Researcher: How does a small helical binder cover a site where greasy side chains lie among hydroxyls, amides and exposed loop backbone? Burying those polar groups costs them their water, so they need new partners. The target is an OmpR/PhoB-type domain-containing protein from Erwinia persicina.

Its sequence is: MNYNIDDIVLFNADLNTLTQTETHESISLTLSQSLLLELMLKSKSEILSRDSIIDTLWHSHGINSSGHTLNQYISLLRRMFAHFGLNELIITIPRVGIRLNPDVRVSECTEDRGPAVTTERVELSQASGSGKRTAPPCGVI

The starting minibinder, 65 residues long, is: QSPEDIAFMRAHEYLLNLYMAYLRNGESEALRREFERRKAEYERRFAGLLARDPEDDPDAYADAQ

Modeller: Every structure and binding outcome here comes from computation, not from experiment. The binder's first helix lies across target Leu31, Ile63, Thr69 and Tyr73. Its second helix follows the target loop from Gly62 to Ser66, and its tail reaches toward target Pro94.

Researcher: What does H12M do in the first helix?

Modeller: Predicted binding is stronger, and this mutant becomes the running best. Binder His12 sits against target Trp58, Thr69 and Tyr73, hydrogen bonding to Ser65 and Tyr73. Methionine gives up those bonds but still touches Trp58 and Thr69, while binder Glu13 settles against target Ser32 and Tyr73. A flexible, nonpolar side chain may suit this partly aromatic pocket better.

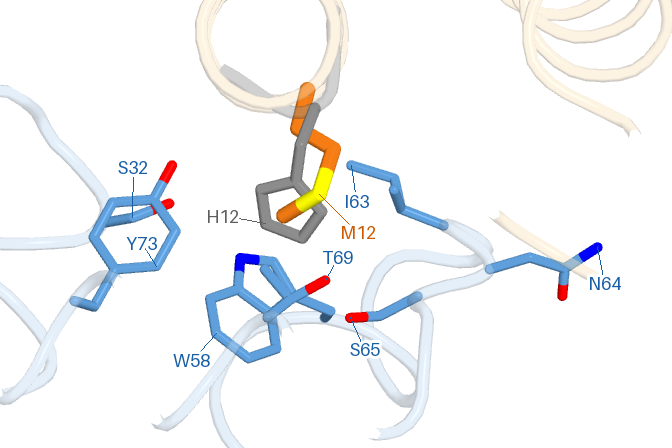
H12M, with the old side chain gray, the new one orange and target residues including Trp58, Thr69 and Tyr73 blue. Throughout, dashed lines are the polar contacts of just the one model drawn; the text goes by what most predictions agree on, which may be fewer bonds.

Researcher: With Met12 in place, what about L15I+K39I?

Modeller: It is a far poorer predicted binder, with no reliable placement on the target. In the running best, binder Leu15 rests on target Ile63, and binder Lys39 hydrogen bonds to the backbone of target Gly62. Isoleucine cannot make that bond and branches differently from leucine, so either substitution could be responsible.

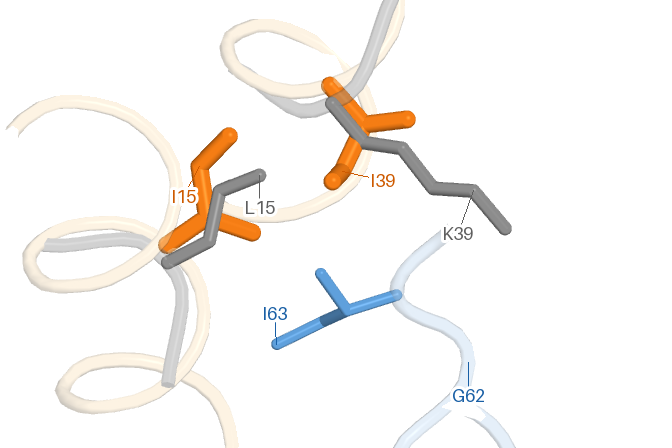
L15I+K39I laid onto the earlier pose, beside target Gly62 and Ile63.

Researcher: How does Q1Y+E13H+M20Y+E43G fare?

Modeller: Predicted binding is much weaker, and the pose is uncertain. Binder Glu13 normally hydrogen bonds to target Thr30, Ser32 and Tyr73 and to the backbone of Leu31 and Ser32, a network histidine is unlikely to reproduce. However, binder Gln1, Met20 and Glu43 also contact target Gln72, His61 and Asn64, respectively, so the cause is not isolated.

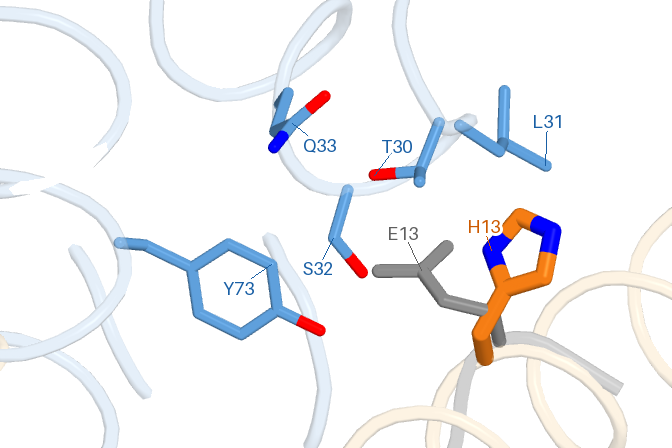
E13H laid onto the earlier pose, near target Thr30, Ser32 and Tyr73.

Researcher: And R52Y+A60L+Y61M+A62F, toward the tail?

Modeller: Predicted binding is about the same, so the running best stays. Binder Tyr52 loses arginine's hydrogen bond to target His68, and Leu60 and Met61 make no lasting contact. Binder Phe62 meets target Asn71 and Thr92, where alanine touched Pro94. The changes may offset one another, or this region may contribute little.

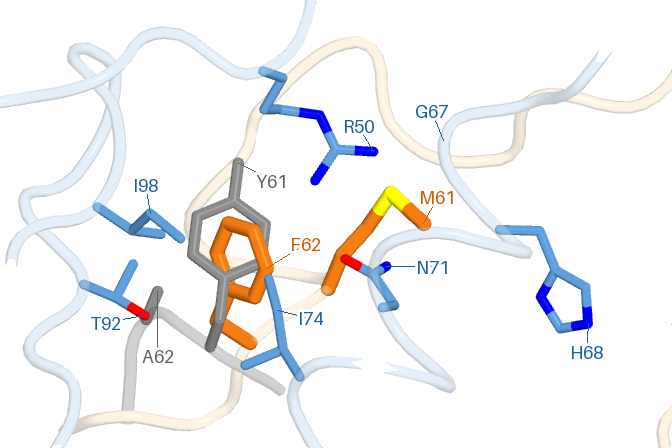
Y61M+A62F near target Asn71 and Thr92, with the old binder laid onto the new pose.

Researcher: What happens with F35A+Y61F?

Modeller: Predicted binding is far weaker. Shrinking binder Phe35, in the second helix, removes its contact with target Ile63, and binder Tyr19 loses target His61. Binder Phe61 touches target Thr92 as tyrosine does, which suggests that lost hydrophobic cover over Ile63 is the main cost.

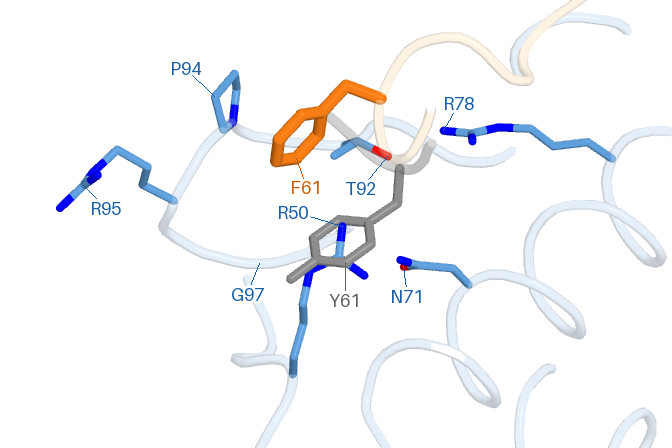
Y61F with target residues including Thr92, Pro94 and Arg95.

Researcher: What about E43L+Y61H?

Modeller: Predicted binding hardly changes, and neither substitution is kept. Binder position 43 trades a hydrogen bond with target Asn64 for packing against it. Binder His61 lets go of target Thr92, while binder Asp63 gains a salt bridge to target Arg78. Neither original contact appears essential.

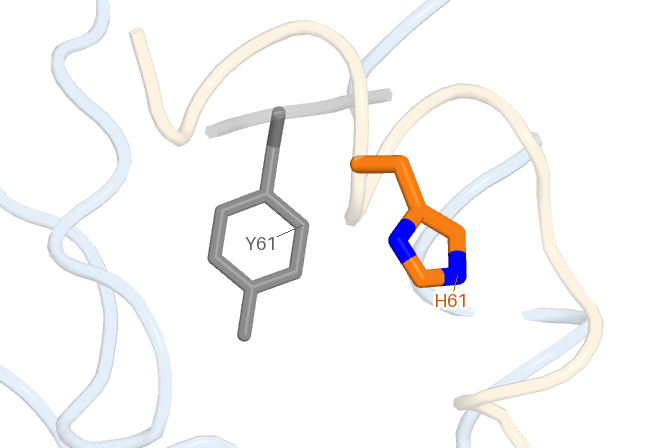
Y61H, with the old binder laid onto the new pose.

Researcher: And D53N alone?

Modeller: It is a comparable predicted binder and is not carried forward. Neither aspartate nor asparagine at this binder loop position holds on to the target here, so removing the charge has little apparent effect.

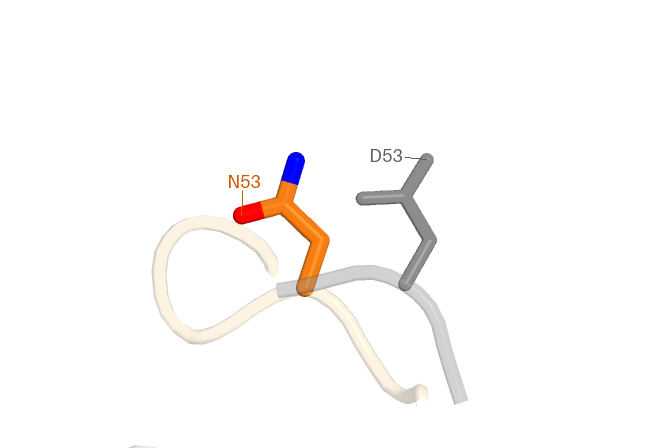
D53N, with no target residue close enough to draw.

Researcher: How does E13K+E43N compare?

Modeller: It is a much poorer predicted binder, without a dependable pose. Lysine puts a positive charge where binder Glu13 can accept hydrogen bonds from the target's hydroxyls and backbone. Since binder position 43 tolerates leucine in another mutant, the charge reversal is the likelier cause.

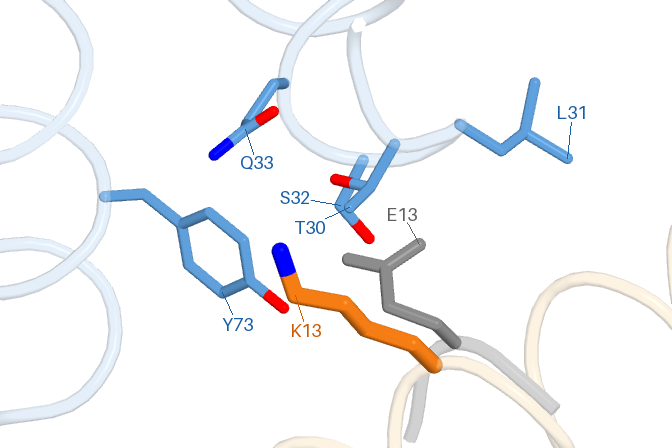
E13K laid onto the earlier pose, near target Thr30, Ser32 and Tyr73.

Researcher: What comes of L15A+K39R+R52G+Y61F?

Modeller: Far weaker predicted binding, and no trustworthy arrangement of the complex. Alanine shortens the binder side chain that reaches target Ile63, and glycine removes the one bonded to target His68. The binder residues facing target Gly62 and Thr92 change too, so the effects cannot be separated.

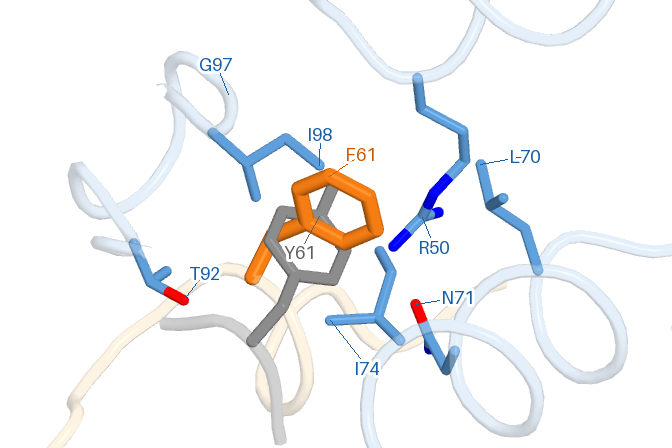
Y61F with target residues including Arg50, Asn71 and Thr92.

Researcher: What does L15E do by itself?

Modeller: Predicted binding is much weaker, and the binder cannot be placed with confidence. Here position 15 is isolated. Leucine gives target Ile63 a nonpolar partner, whereas glutamate would probably have to shed water there with nothing to satisfy its charge.

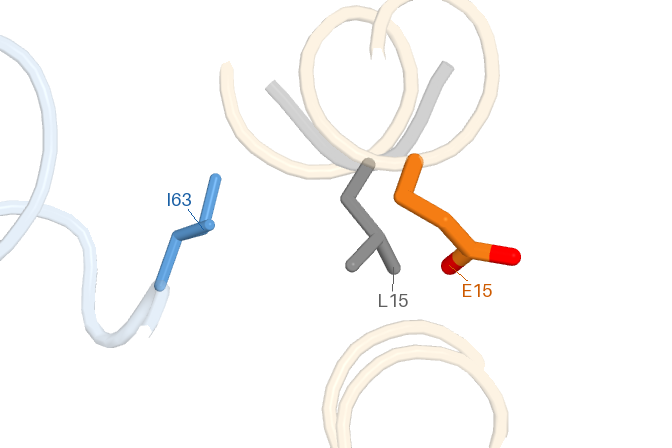
L15E laid onto the earlier pose, beside target Ile63.

Researcher: And L16Y+K39H+D57T+Y61L?

Modeller: That mutant is a far poorer predicted binder, and its pose is unresolved. Binder Leu16 fits among target Leu31, Ser32, His61 and Ile63, where tyrosine may be too bulky. The other substitutions alter the binder's partners for target Gly62, Asn71 and Thr92, so crowding is only one possibility.

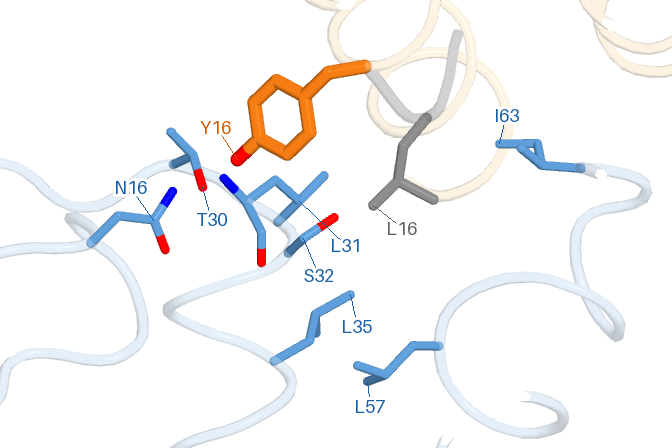
L16Y laid onto the earlier pose, among target Leu31, Ser32, Leu35 and Ile63.

Researcher: How about L15Y?

Modeller: Predicted binding is far weaker. Binder Tyr15 only grazes target Ile63, and binder Tyr42 loses its contact with that residue too. New contacts with target Asn71 and Pro94 do not compensate. Together with L15E, this suggests that the position needs both nonpolar character and a leucine-like shape.

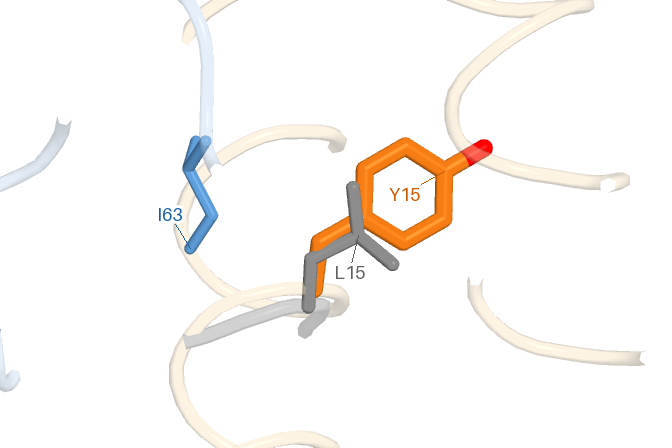
L15Y beside target Ile63.

Researcher: What is the result for E13L+D57K?

Modeller: A much poorer predicted binder, with no credible pose. Leucine cannot make the side-chain hydrogen bonds of binder Glu13, and lysine may disrupt the bond from binder Asp57 to target Asn71. Histidine, lysine and leucine at position 13 all accompany large losses, which points to the carboxylate, though none appears alone.

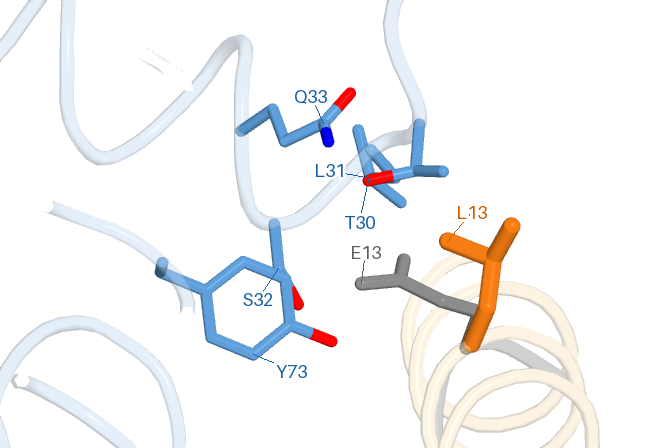
E13L laid onto the earlier pose, near target Thr30, Ser32 and Tyr73.

Researcher: What about F8H+A62V?

Modeller: Predicted binding is stronger, and both join Met12 in the running best. In the first helix, binder His8 sits against target Thr69, which phenylalanine only brushes. Binder Val62 keeps alanine's contact with target Pro94, and the backbone of binder Met9 gains a hydrogen bond to target Tyr73. A smaller, polar ring may suit the threonine, but either substitution could supply the gain.

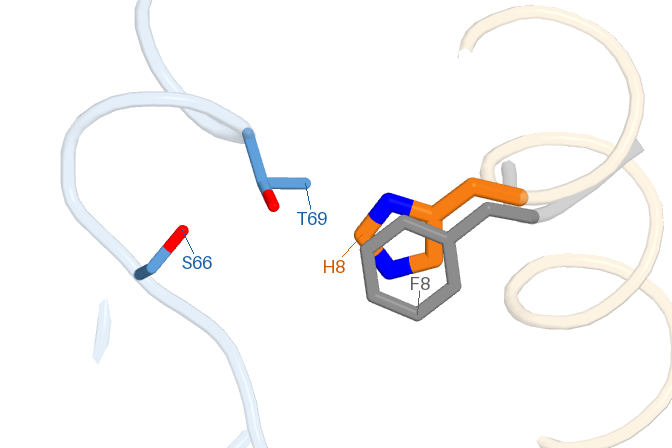
F8H beside target Ser66 and Thr69.

Researcher: From there, how does D5Y+Y19T+F35Y+D56Q do?

Modeller: Predicted binding is much weaker, and the binder shifts. Its Tyr5 touches target His68 without aspartate's hydrogen bond, and its Tyr35 bonds to the backbone of target His61 instead of covering Ile63. Binder Thr19 still meets His61, while binder Gln56 makes no lasting contact. Binder Gln1 and Met9 also lose hydrogen bonds, so the first helix may be seated less well.

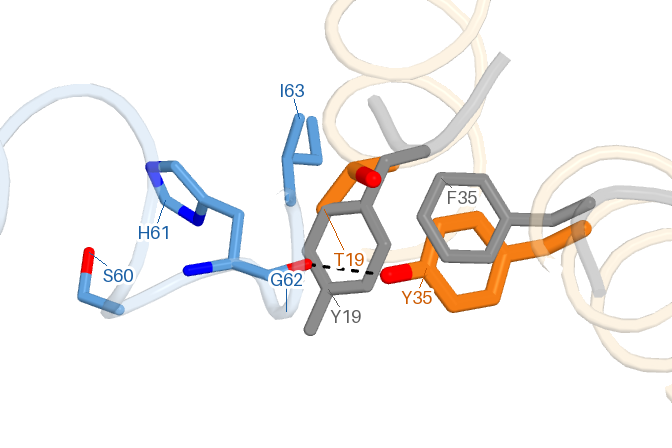
Y19T+F35Y beside target Ser60, His61, Gly62 and Ile63.

Researcher: And A11M+F46N+D53N+D59H?

Modeller: This is a better predicted binder and becomes the running best. Binder Asn53 now hydrogen bonds to the backbone of target Gly67, while His59 gives up aspartate's salt bridge to target Arg95. Binder positions 11 and 46 have no stable target contact before or after. Elsewhere, binder Met12 gains target Ile63 and Ser65, and binder Leu49 gains target His68. Since D53N alone changes little in the earlier background, the contacts do not reveal which substitution matters.

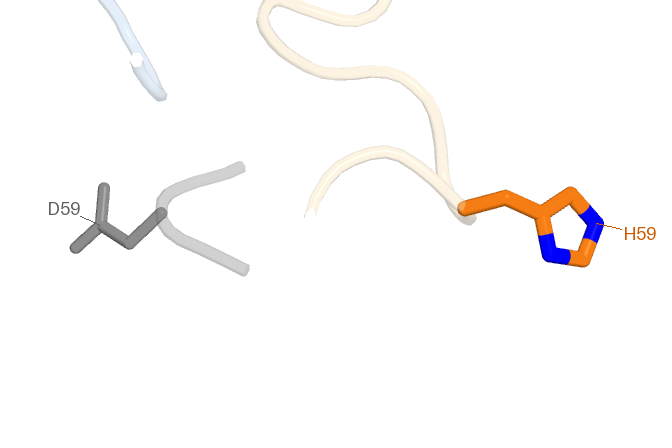
D59H, with the old binder laid onto the new pose.

Researcher: What does N17G+L50F give?

Modeller: Weaker predicted binding, so the running best stands. Binder position 17 only skims target Leu31 either way, though glycine may loosen the helix. Binder Phe50 keeps target Asn64 but loses Ser65. Binder Met12 also loses target Ile63 and Tyr73, and binder Leu49 loses its backbone bond to target Ser66. The larger ring may disturb the fit along this loop.

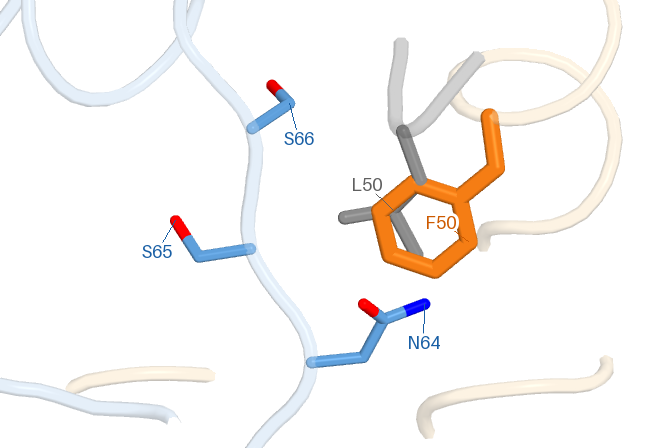
L50F beside target Asn64, Ser65 and Ser66.

Researcher: Which design is best overall?

Modeller: The one carrying F8H+A11M+H12M+F46N+D53N+D59H+A62V. It is a far better predicted binder than the start, with a confidently modelled interface.

Its sequence is: QSPEDIAHMRMMEYLLNLYMAYLRNGESEALRREFERRKAEYERRNAGLLARNPEDDPHAYVDAQ

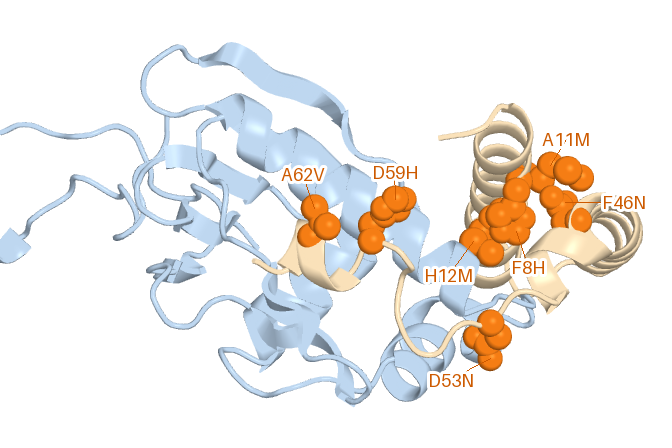
The whole final complex, with the target pale blue, the binder pale orange and side chains that differ from the start as orange spheres.

Researcher: So what does this target want from a binder?

Modeller: The predictions favor close nonpolar cover around target Ile63, supplied by binder Met12, Leu15, Leu16, Phe35 and Tyr42. The clearest evidence is for methionine over histidine at 12, and for leucine over glutamate or tyrosine at 15.

Beside that patch, they favor a carboxylate at binder position 13 to meet target Thr30, Ser32, Tyr73 and the nearby backbone. The best design also offers His8 to target Thr69, and Lys39, Tyr42 and Asn53 to the backbone of target Gly62, Asn64 and Gly67, though their separate contributions are unknown. Binder positions 43 and 60 to 62 appear more tolerant.

The predictions argue against charge or a bulky ring at binder position 15. Less directly, they argue against replacing Glu13 or Phe35, enlarging Leu16 or Leu50, and putting glycine in the first helix.